A seminar walk through designed variants of a minibinder against a DUF3710 domain protein

Our target is a DUF3710 domain-containing protein from Kibdelosporangium, and its sequence is: MKWFRRRNRDTPTPSGPYDVRDAPDDGVSRLDLGSVRIPVEPGTELRVELSPDHTEVRAVHLQTGLGQCTVSAYAASPAGGLWPEVCSDLLDLPPSMESARAERGEWGREIVGERDGMVIRFIGIDGPGWMVRGVAVTKPSSAAKIAAALRDIMRATIVVRGNDDLPDRTPLPITLPDEMARHL
The binder is a 72-residue minibinder, and its starting sequence is: SDEELRDLINSEIRLVAKKLKGYKVIPGDIEIEGDKAIVRLRIIDEETGEEEEVTLIVSKDSITYIFPLKEN

This is the structural model for those sequences.
Amino acid sequence: MKWFRRRNRDTPTPSGPYDVRDAPDDGVSRLDLGSVRIPVEPGTELRVELSPDHTEVRAVHLQTGLGQCTVSAYAASPAGGLWPEVCSDLLDLPPSMESARAERGEWGREIVGERDGMVIRFIGIDGPGWMVRGVAVTKPSSAAKIAAALRDIMRATIVVRGNDDLPDRTPLPITLPDEMARHL
Amino acid sequence: SDEELRDLINSEIRLVAKKLKGYKVIPGDIEIEGDKAIVRLRIIDEETGEEEEVTLIVSKDSITYIFPLKEN
């Protein structure tokens, strides 16, 4: 895969996530997935999750030595408030989670839960017309390290809302780079 | 069951081969782990002979394609 370049060591520390209209010219190498542009590093494994009939790209997961990180964007009211609602839903303990608790994080509440011996962390940030959500999945011994890694990823993420009139909570479309898409 | 996974794998290979006109798709190793199968595919450009290996994880709920990022 050749959609990735070596990062310039003099690049300023990112202060995002950014709306695309405010995105810096900062030299950070990002994978362009349409609705999100996410930083990637050498040695990261990309896992492209599709519906079985290939009509939908559900997610692109970044698999690292610390575990799996996923960053997704959703349509949201410009007034904000979607992430607090999602937090409430997660605390009601959906079937995919065995436990859940809230913690304070850099941008607000984070949700930490467990399933099948793994720790799952959700980090959400409301922006203009969107909400971006990061999910980290790892073993308990790596939970703090992957949380820091996920925050680094989200600080460098650019969100592209687009102009479509979409209901709140609608996942923003994922579009794969041509090189990735040709095999799918 | 193993038979369900094999049917899903065959369906996926047919779909990939249909989409990749001009390429040959050859299944390699298949490892079944519970309700998922890990499948390696060789994808060969019939004109140039260039080969890539793609790993996928097949289940009845999703198909996941694995792309390693190379170091610079």
Every structure and every verdict on binding here comes out of computation; nothing has been measured at the bench.

The starting design is our first current lead, and the first mutant makes two edits to it, Lys19→Arg and Glu71→Ser. Lys19 sits on the binder's first helix, where its side chain hydrogen-bonds to the backbone of the target's Leu184 and packs against that residue. Glu71, in the loop near the binder's C-terminus, rests on the target's Pro42. Predicted affinity is essentially unchanged, so the current lead stays. Arg19 keeps both contacts with Leu184, while Ser71 loses hold of Pro42. Arginine is also long and positively charged, which probably explains why it substitutes so easily for lysine.

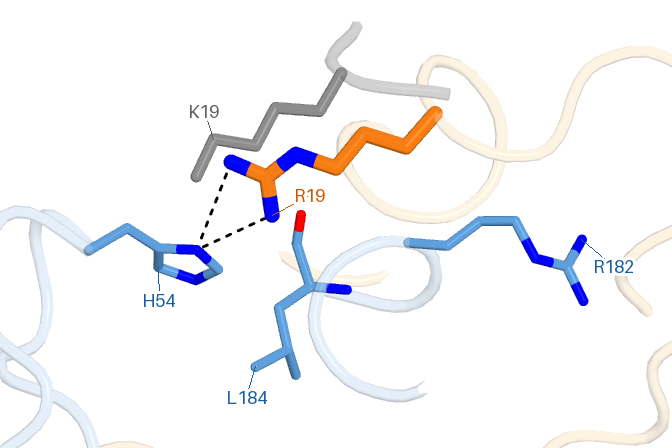
Lys19→Arg on the binder near the target's His54, Arg182 and Leu184, with the old side chain in gray, the new one in orange and target residues in blue. Here and below, any dashes link polar atoms that lie close in one sampled model; the description keeps to bonds found in a majority of the models.

The next mutant carries Lys19→Ala and Tyr65→Ser. We have just met Lys19. Tyr65 lies on the binder's fourth strand; its backbone pairs with the backbone of the target's Val48, and its ring packs against the target's Leu50, His54 and Leu184. Predicted binding is far weaker, and neither edit is kept. The model no longer places either new residue reliably against the target. Losing a large aromatic ring at 65 is a likely contributor, but with two edits together we can't assign the blame.

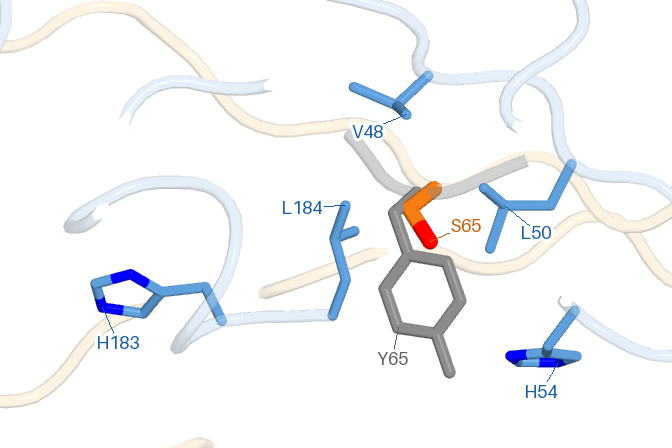
Tyr65→Ser on the binder, with the target's Val48, Leu50, His54, His183 and Leu184.

Now two edits on the first helix, Glu12→Gln and Leu15→His. In the current lead, Glu12 hydrogen-bonds to the target's His54 and packs on it, and Leu15 packs on the same histidine. This mutant is superior by the computed score, and both edits go into the new current lead. Gln12 keeps its hydrogen bond to His54 and adds one to the backbone of the target's Pro52. His15 still packs on His54 and now hydrogen-bonds to it as well. It seems that polar, uncharged side chains suit this patch, though the pair was tested only together.

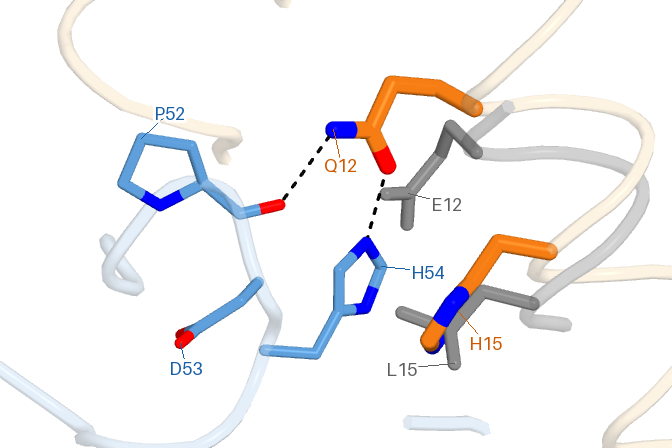
Glu12→Gln and Leu15→His on the binder, beside the target's Pro52, Asp53 and His54.

The fourth strand comes next, with Ser62→Arg and Thr64→Val. Ser62 packs on the target's Glu49; Thr64 packs on the target's Arg47, Val48 and Glu49. The edits leave predicted affinity about where it was, and the current lead stands. Arg62 forms a salt bridge with Glu49 but also comes close to the target's Arg58, another positive charge. Val64 keeps Arg47 and Glu49 but loses Val48. Perhaps attraction and repulsion at position 62 roughly cancel.

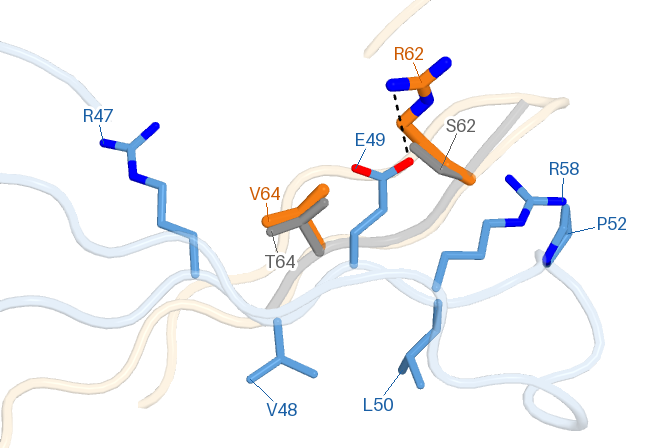
Ser62→Arg and Thr64→Val on the binder, with the target's Arg47, Val48, Glu49, Leu50, Pro52 and Arg58.

Three edits follow: Lys19→Trp, Tyr65→Ser and Phe67→Tyr. Lys19 packs on the target's Leu184. Tyr65 has its earlier contacts plus a hydrogen bond to the target's His54. Phe67, two residues along the same strand, pairs its backbone with that of the target's Leu46 and packs on Val48, Met180, His183 and Leu184. The mutant is expected to reduce affinity severely, and it is dropped. Again the model gives no dependable placement for the edited residues. Tyr65→Ser is the edit shared with the earlier collapse, which makes the missing ring a suspect, not a proven cause.

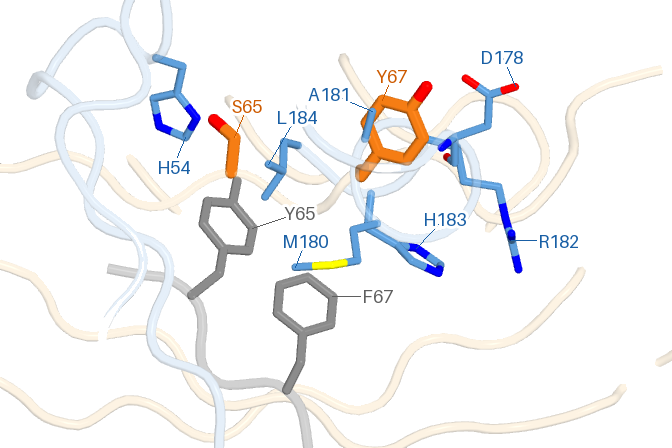
Tyr65→Ser and Phe67→Tyr on the binder, laid onto the earlier design's pose, with the target's His54, Asp178, Met180, Ala181, Arg182, His183 and Leu184.

Next we have Gln12→Lys with Ile66→Leu. Gln12 hydrogen-bonds to the backbone of the target's Pro52 and to His54. Ile66, on the fourth strand, packs on the target's Glu45 and Arg47. By the computed score this mutant is greatly inferior, and the current lead is unchanged. Lys12 keeps the Pro52 hydrogen bond but only packs on His54, and Leu66 touches the same two residues as before. Nearby, the binder's Thr64 loses its packing on Val48 and Glu49. These are modest changes for so large a drop, so the contacts don't fully explain it.

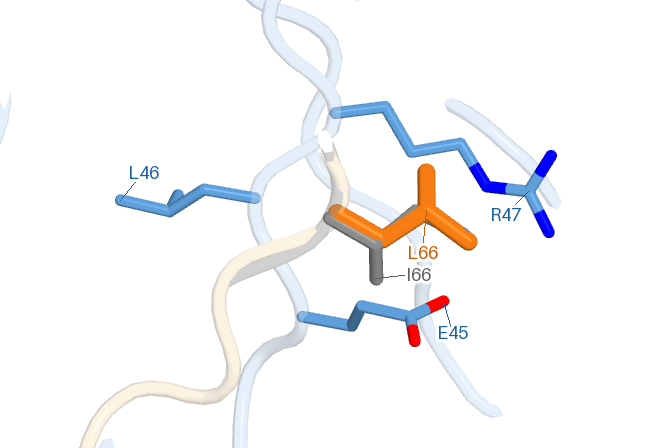
Ile66→Leu on the binder, against the target's Glu45, Leu46 and Arg47.

Here is a gentler test of the aromatic position: Tyr65→Phe, made alongside Ile57→Val. Phenylalanine keeps the ring and removes the hydroxyl, and with it the hydrogen bond to the target's His54. Ile57, on the third strand, only grazes the target's Arg47. Predicted affinity holds level, and neither edit is carried forward. Phe65 keeps the backbone pairing with Val48 and packs on Leu50, His54, His183 and Leu184, while Val57 has no lasting contact. The ring probably matters more here than the hydroxyl.

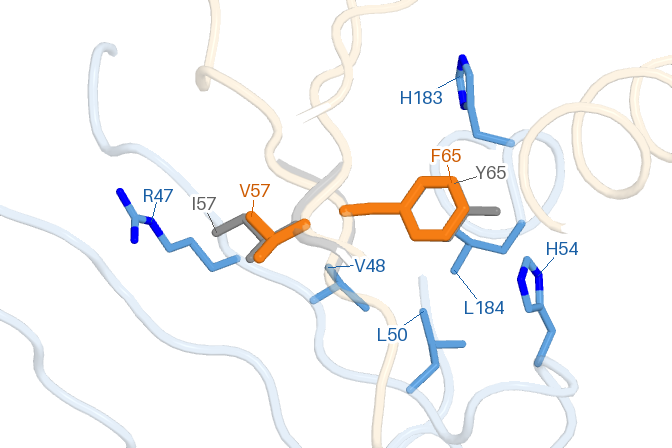
Tyr65→Phe and Ile57→Val on the binder, with the target's Arg47, Val48, Leu50, His54, His183 and Leu184.

Two conservative edits come now, Asp61→Glu and Ile63→Val. Asp61 is in the loop before the fourth strand, and its backbone hydrogen-bonds to the target's Arg58. Ile63 pairs its backbone with that of the target's Leu50 and packs on Leu50 and His54. Predicted binding is stronger, and both edits join the current lead. Yet Glu61 and Val63 make the same contacts as the residues they replace, and Tyr65 even loses its hydrogen bond to His54. The contacts offer no explanation for the gain.

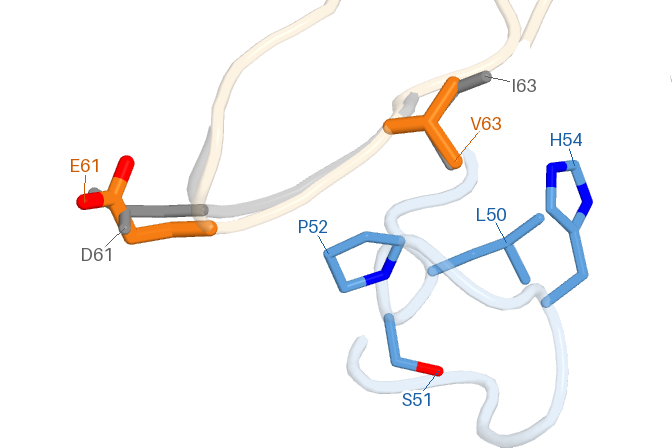
Ile63→Val and Asp61→Glu on the binder, near the target's Leu50, Ser51, Pro52 and His54.

The following mutant combines Lys19→Gln with Ser62→Glu. Lys19 still holds the target's Leu184 through its hydrogen bond and packing, and Ser62 packs on the target's Glu49. Predicted affinity is lower, and the current lead remains. Gln19 preserves both contacts with Leu184. Glu62, however, sets one negative charge beside another at Glu49, and that repulsion is a reasonable suspect.

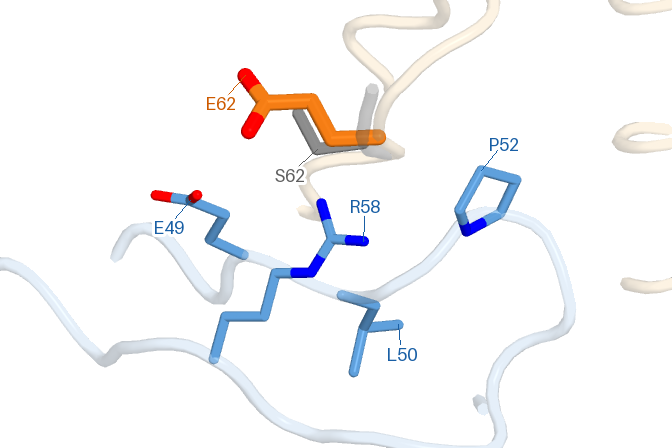
Ser62→Glu on the binder, with the target's Glu49, Leu50, Pro52 and Arg58.

The same two edits, Lys19→Gln and Ser62→Glu, are tried again with a third, Glu71→Pro. Glu71 packs on the target's Pro42. This version too is expected to reduce affinity, so nothing is kept. Pro71 still packs on Pro42, and Gln19 still holds Leu184. Glu62 again crowds Glu49 with like charge, and adding the proline brings no evident rescue.

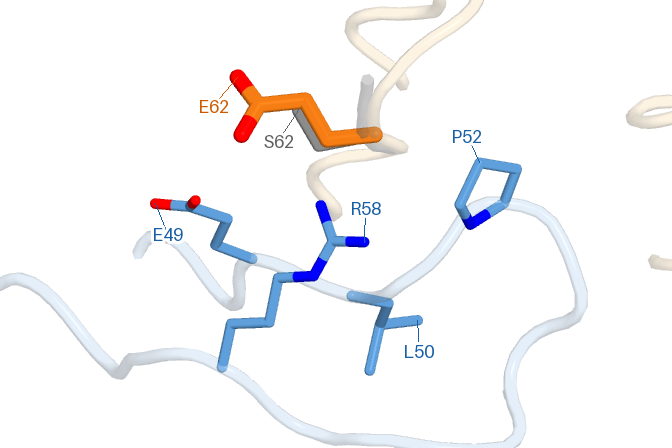
Ser62→Glu on the binder, made with Lys19→Gln and Glu71→Pro, near the target's Glu49, Leu50, Pro52 and Arg58.

Lys19→Gln returns in new company, with Tyr23→Asp and Gly28→Ser. Tyr23 and Gly28 both lie on the binder's first strand, and neither has a steady contact with the target. Predicted affinity increases, and all three edits enter the current lead. Gln19 keeps its hydrogen bond to the backbone of Leu184 and packs on His183 and Leu184. Asp23 forms a salt bridge with the target's Arg182, while Ser28 still touches nothing. The new pairing of opposite charges is the likeliest help, although no mutant isolates it.

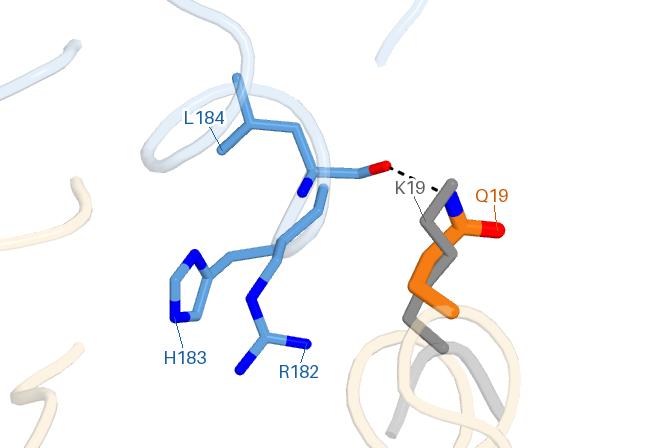
Lys19→Gln on the binder, beside the target's Arg182, His183 and Leu184.

On this new lead we try Ser62→Glu and Glu71→Pro. Ser62 now makes only marginal contact with the target's Glu49, Leu50, Pro52 and Arg58, and Glu71 has no steady partner. The mutant is inferior by the computed score, and the current lead stays. Glu62 packs on Glu49 despite their matching charges, and Pro71 merely brushes Pro42. Like-charge repulsion again fits the result.

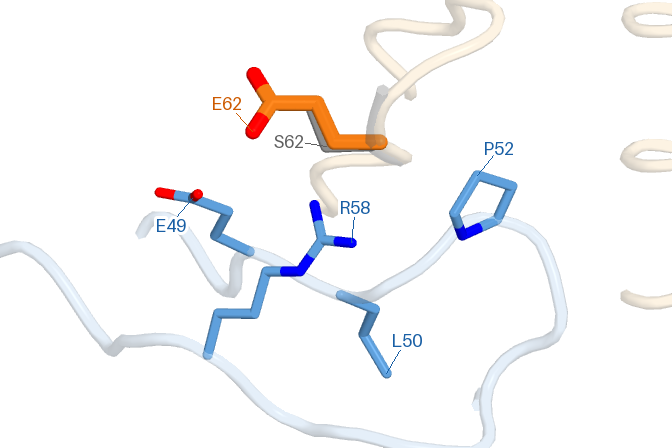
Ser62→Glu on the binder, made with Glu71→Pro, and the target's Glu49, Leu50, Pro52 and Arg58.

Those two edits, Ser62→Glu and Glu71→Pro, are next joined by Gln12→Glu, which restores the starting residue at 12. Gln12 hydrogen-bonds to His54 and to the backbone of Pro52 on the target, and packs on His54. Predicted binding is weaker, and the current lead is retained. Glu12 keeps only the His54 hydrogen bond, Glu62 sits near Glu49, and Pro71 packs on Pro42. An extra negative charge near Glu49 remains a plausible cost, but the three effects can't be separated.

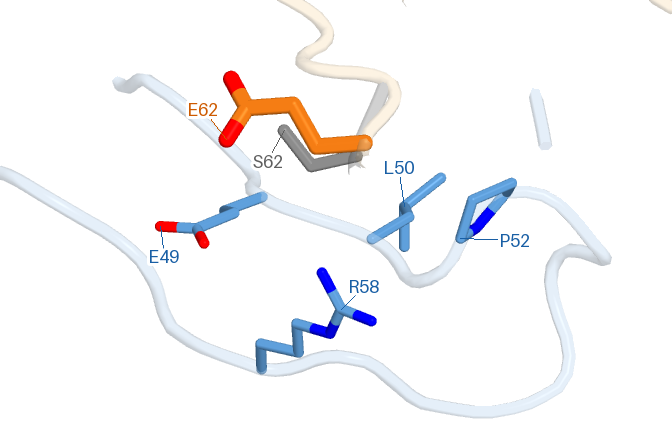
Ser62→Glu on the binder, made with Gln12→Glu and Glu71→Pro, near the target's Glu49, Leu50, Pro52 and Arg58.

Now Leu20→Asp and Asp23→Trp. Leu20, in the loop after the first helix, packs on the target's Arg182 and His183; Asp23 holds its salt bridge with Arg182. Predicted affinity decreases, and both edits are discarded. Asp20 hydrogen-bonds to His183 and packs on it, while Trp23 packs on Arg182 and His183. So contact is not lacking, but the salt bridge at 23 is gone, which may account for part of the fall.

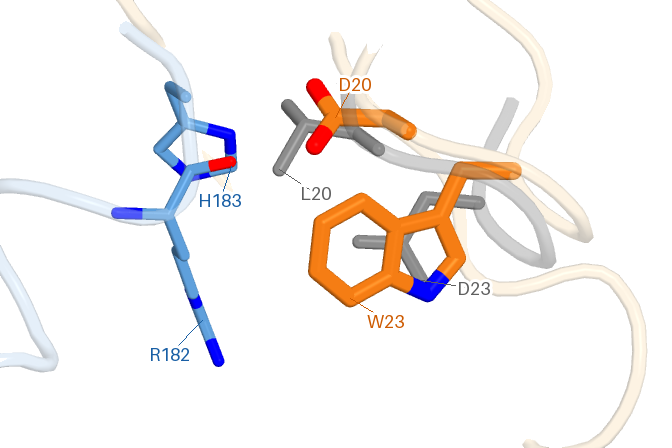
Leu20→Asp and Asp23→Trp on the binder, against the target's Arg182 and His183.

Gln12→Glu is tried once more, this time with Glu53→Pro. Gln12 has the contacts just described, and Glu53, on the third strand, has no steady contact with the target. The pair is expected to reduce affinity, and the current lead holds. Glu12 keeps His54 but loses the hydrogen bond to the backbone of Pro52, and Pro53 touches nothing. Neutral glutamine seems the better fit at 12, though the proline might also disturb the strand.

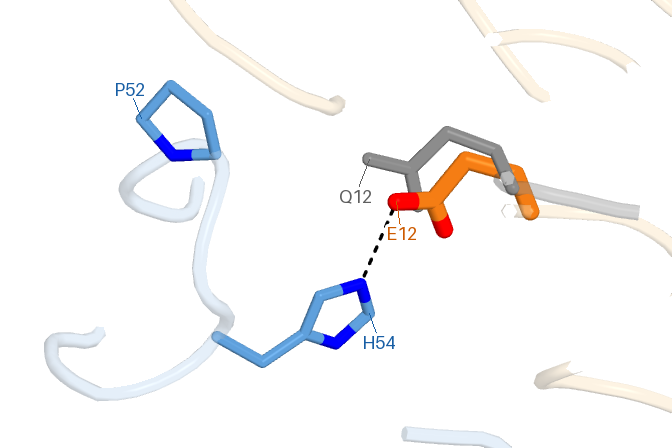
Gln12→Glu on the binder, with the target's Pro52 and His54.

The next mutant has Val39→Ser, Lys60→Pro and Ser62→Glu. Val39, on the second strand, has no steady contact; Lys60, in a loop, skims the target's Pro52; Ser62 makes its marginal contacts. Predicted affinity is roughly the same, so the current lead stays. Ser39 and Pro60 change little at the target. Glu62 again lies close to Glu49, but here it also forms a salt bridge with Arg58, which may offset the repulsion.

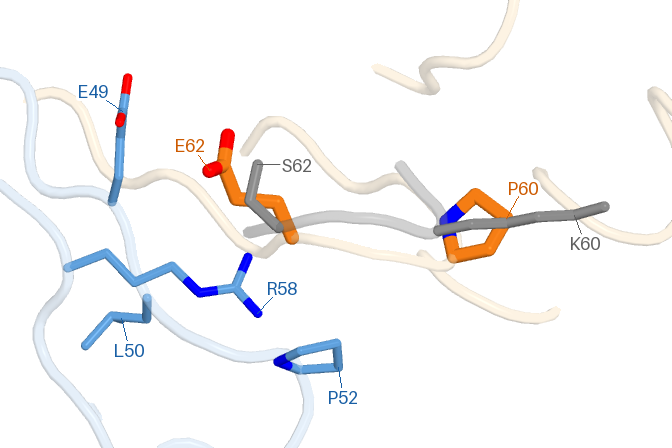
Ser62→Glu and Lys60→Pro on the binder, with the target's Glu49, Leu50, Pro52 and Arg58.

Then come Gln12→Leu, Leu20→Gln and Val63→Ile. Gln12 bonds to Pro52 and His54, Leu20 packs on Arg182 and His183, and Val63 pairs with Leu50 and packs on His54, all on the target. Predicted binding is much weaker, and no edit is kept. Leu12 and Gln20 are left with only glancing contacts, while Ile63 keeps its pairing and packs on Pro52 and His54. Asp23 also loses its salt bridge with Arg182. Leucine's inability to hydrogen-bond through its side chain probably hurts at 12, but the edits are not separated.

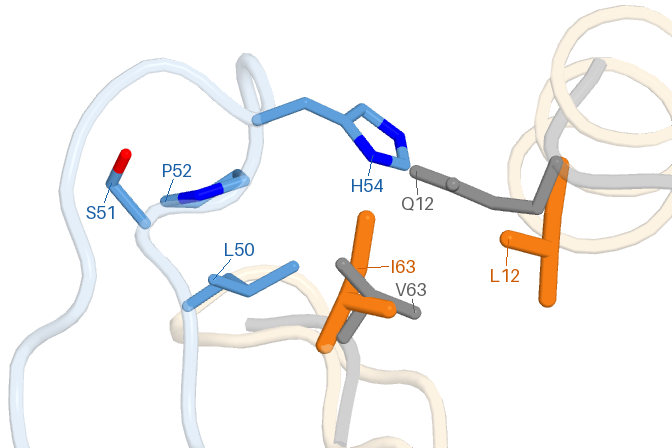
Val63→Ile and Gln12→Leu on the binder, near the target's Leu50, Ser51, Pro52 and His54.

That leaves the lead with Gln12, His15, Gln19, Asp23, Ser28, Glu61 and Val63 as the overall best, and its predicted affinity is far higher than that of the starting design. Its sequence is: SDEELRDLINSQIRHVAKQLKGDKVIPSDIEIEGDKAIVRLRIIDEETGEEEEVTLIVSKESVTYIFPLKEN

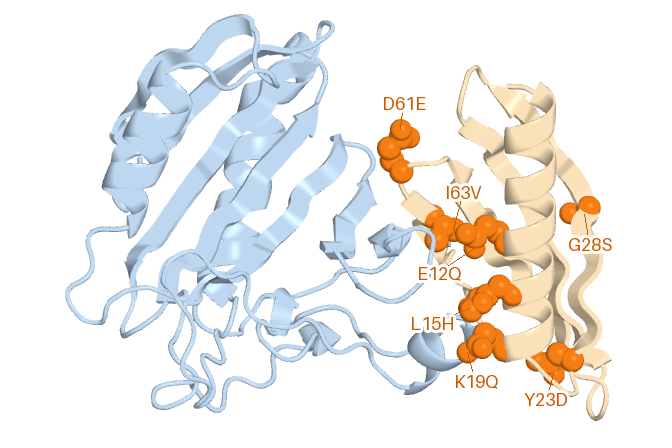
The whole final complex, with the target in pale blue, the binder in pale orange and the side chains that differ from the start as orange spheres.

So what does this target want from a binder? The predictions favor a fourth strand that pairs with the target's edge at Leu46, Val48 and Leu50, with an aromatic residue at 65. Tyrosine and phenylalanine both serve there, while serine appears only in the two collapses. Phe67 packs well, but its one replacement came in a failed combination, so its needs are unsettled. At 63, valine or isoleucine keeps the pairing, and valine arrived with a gain.

On the helix, they favor glutamine at 12 and histidine at 15, facing His54 and Pro52. Glutamate, lysine and leucine at 12 all came in weaker mutants, each with other edits. Position 19 wants a side chain that reaches the backbone of Leu184: lysine, arginine and glutamine all do. Near Arg182, acidic residues look right, with Asp23 and the untested Glu52 both forming salt bridges, while Leu20 packs alongside.

The clearest thing to avoid is glutamate at 62, beside the target's Glu49. It appears in four weaker mutants and one that breaks even, never in a better one. Serine is the safer choice, and arginine is tolerated. Above all, match charge and shape to the neighboring residue, because extra contact alone does not guarantee a better prediction.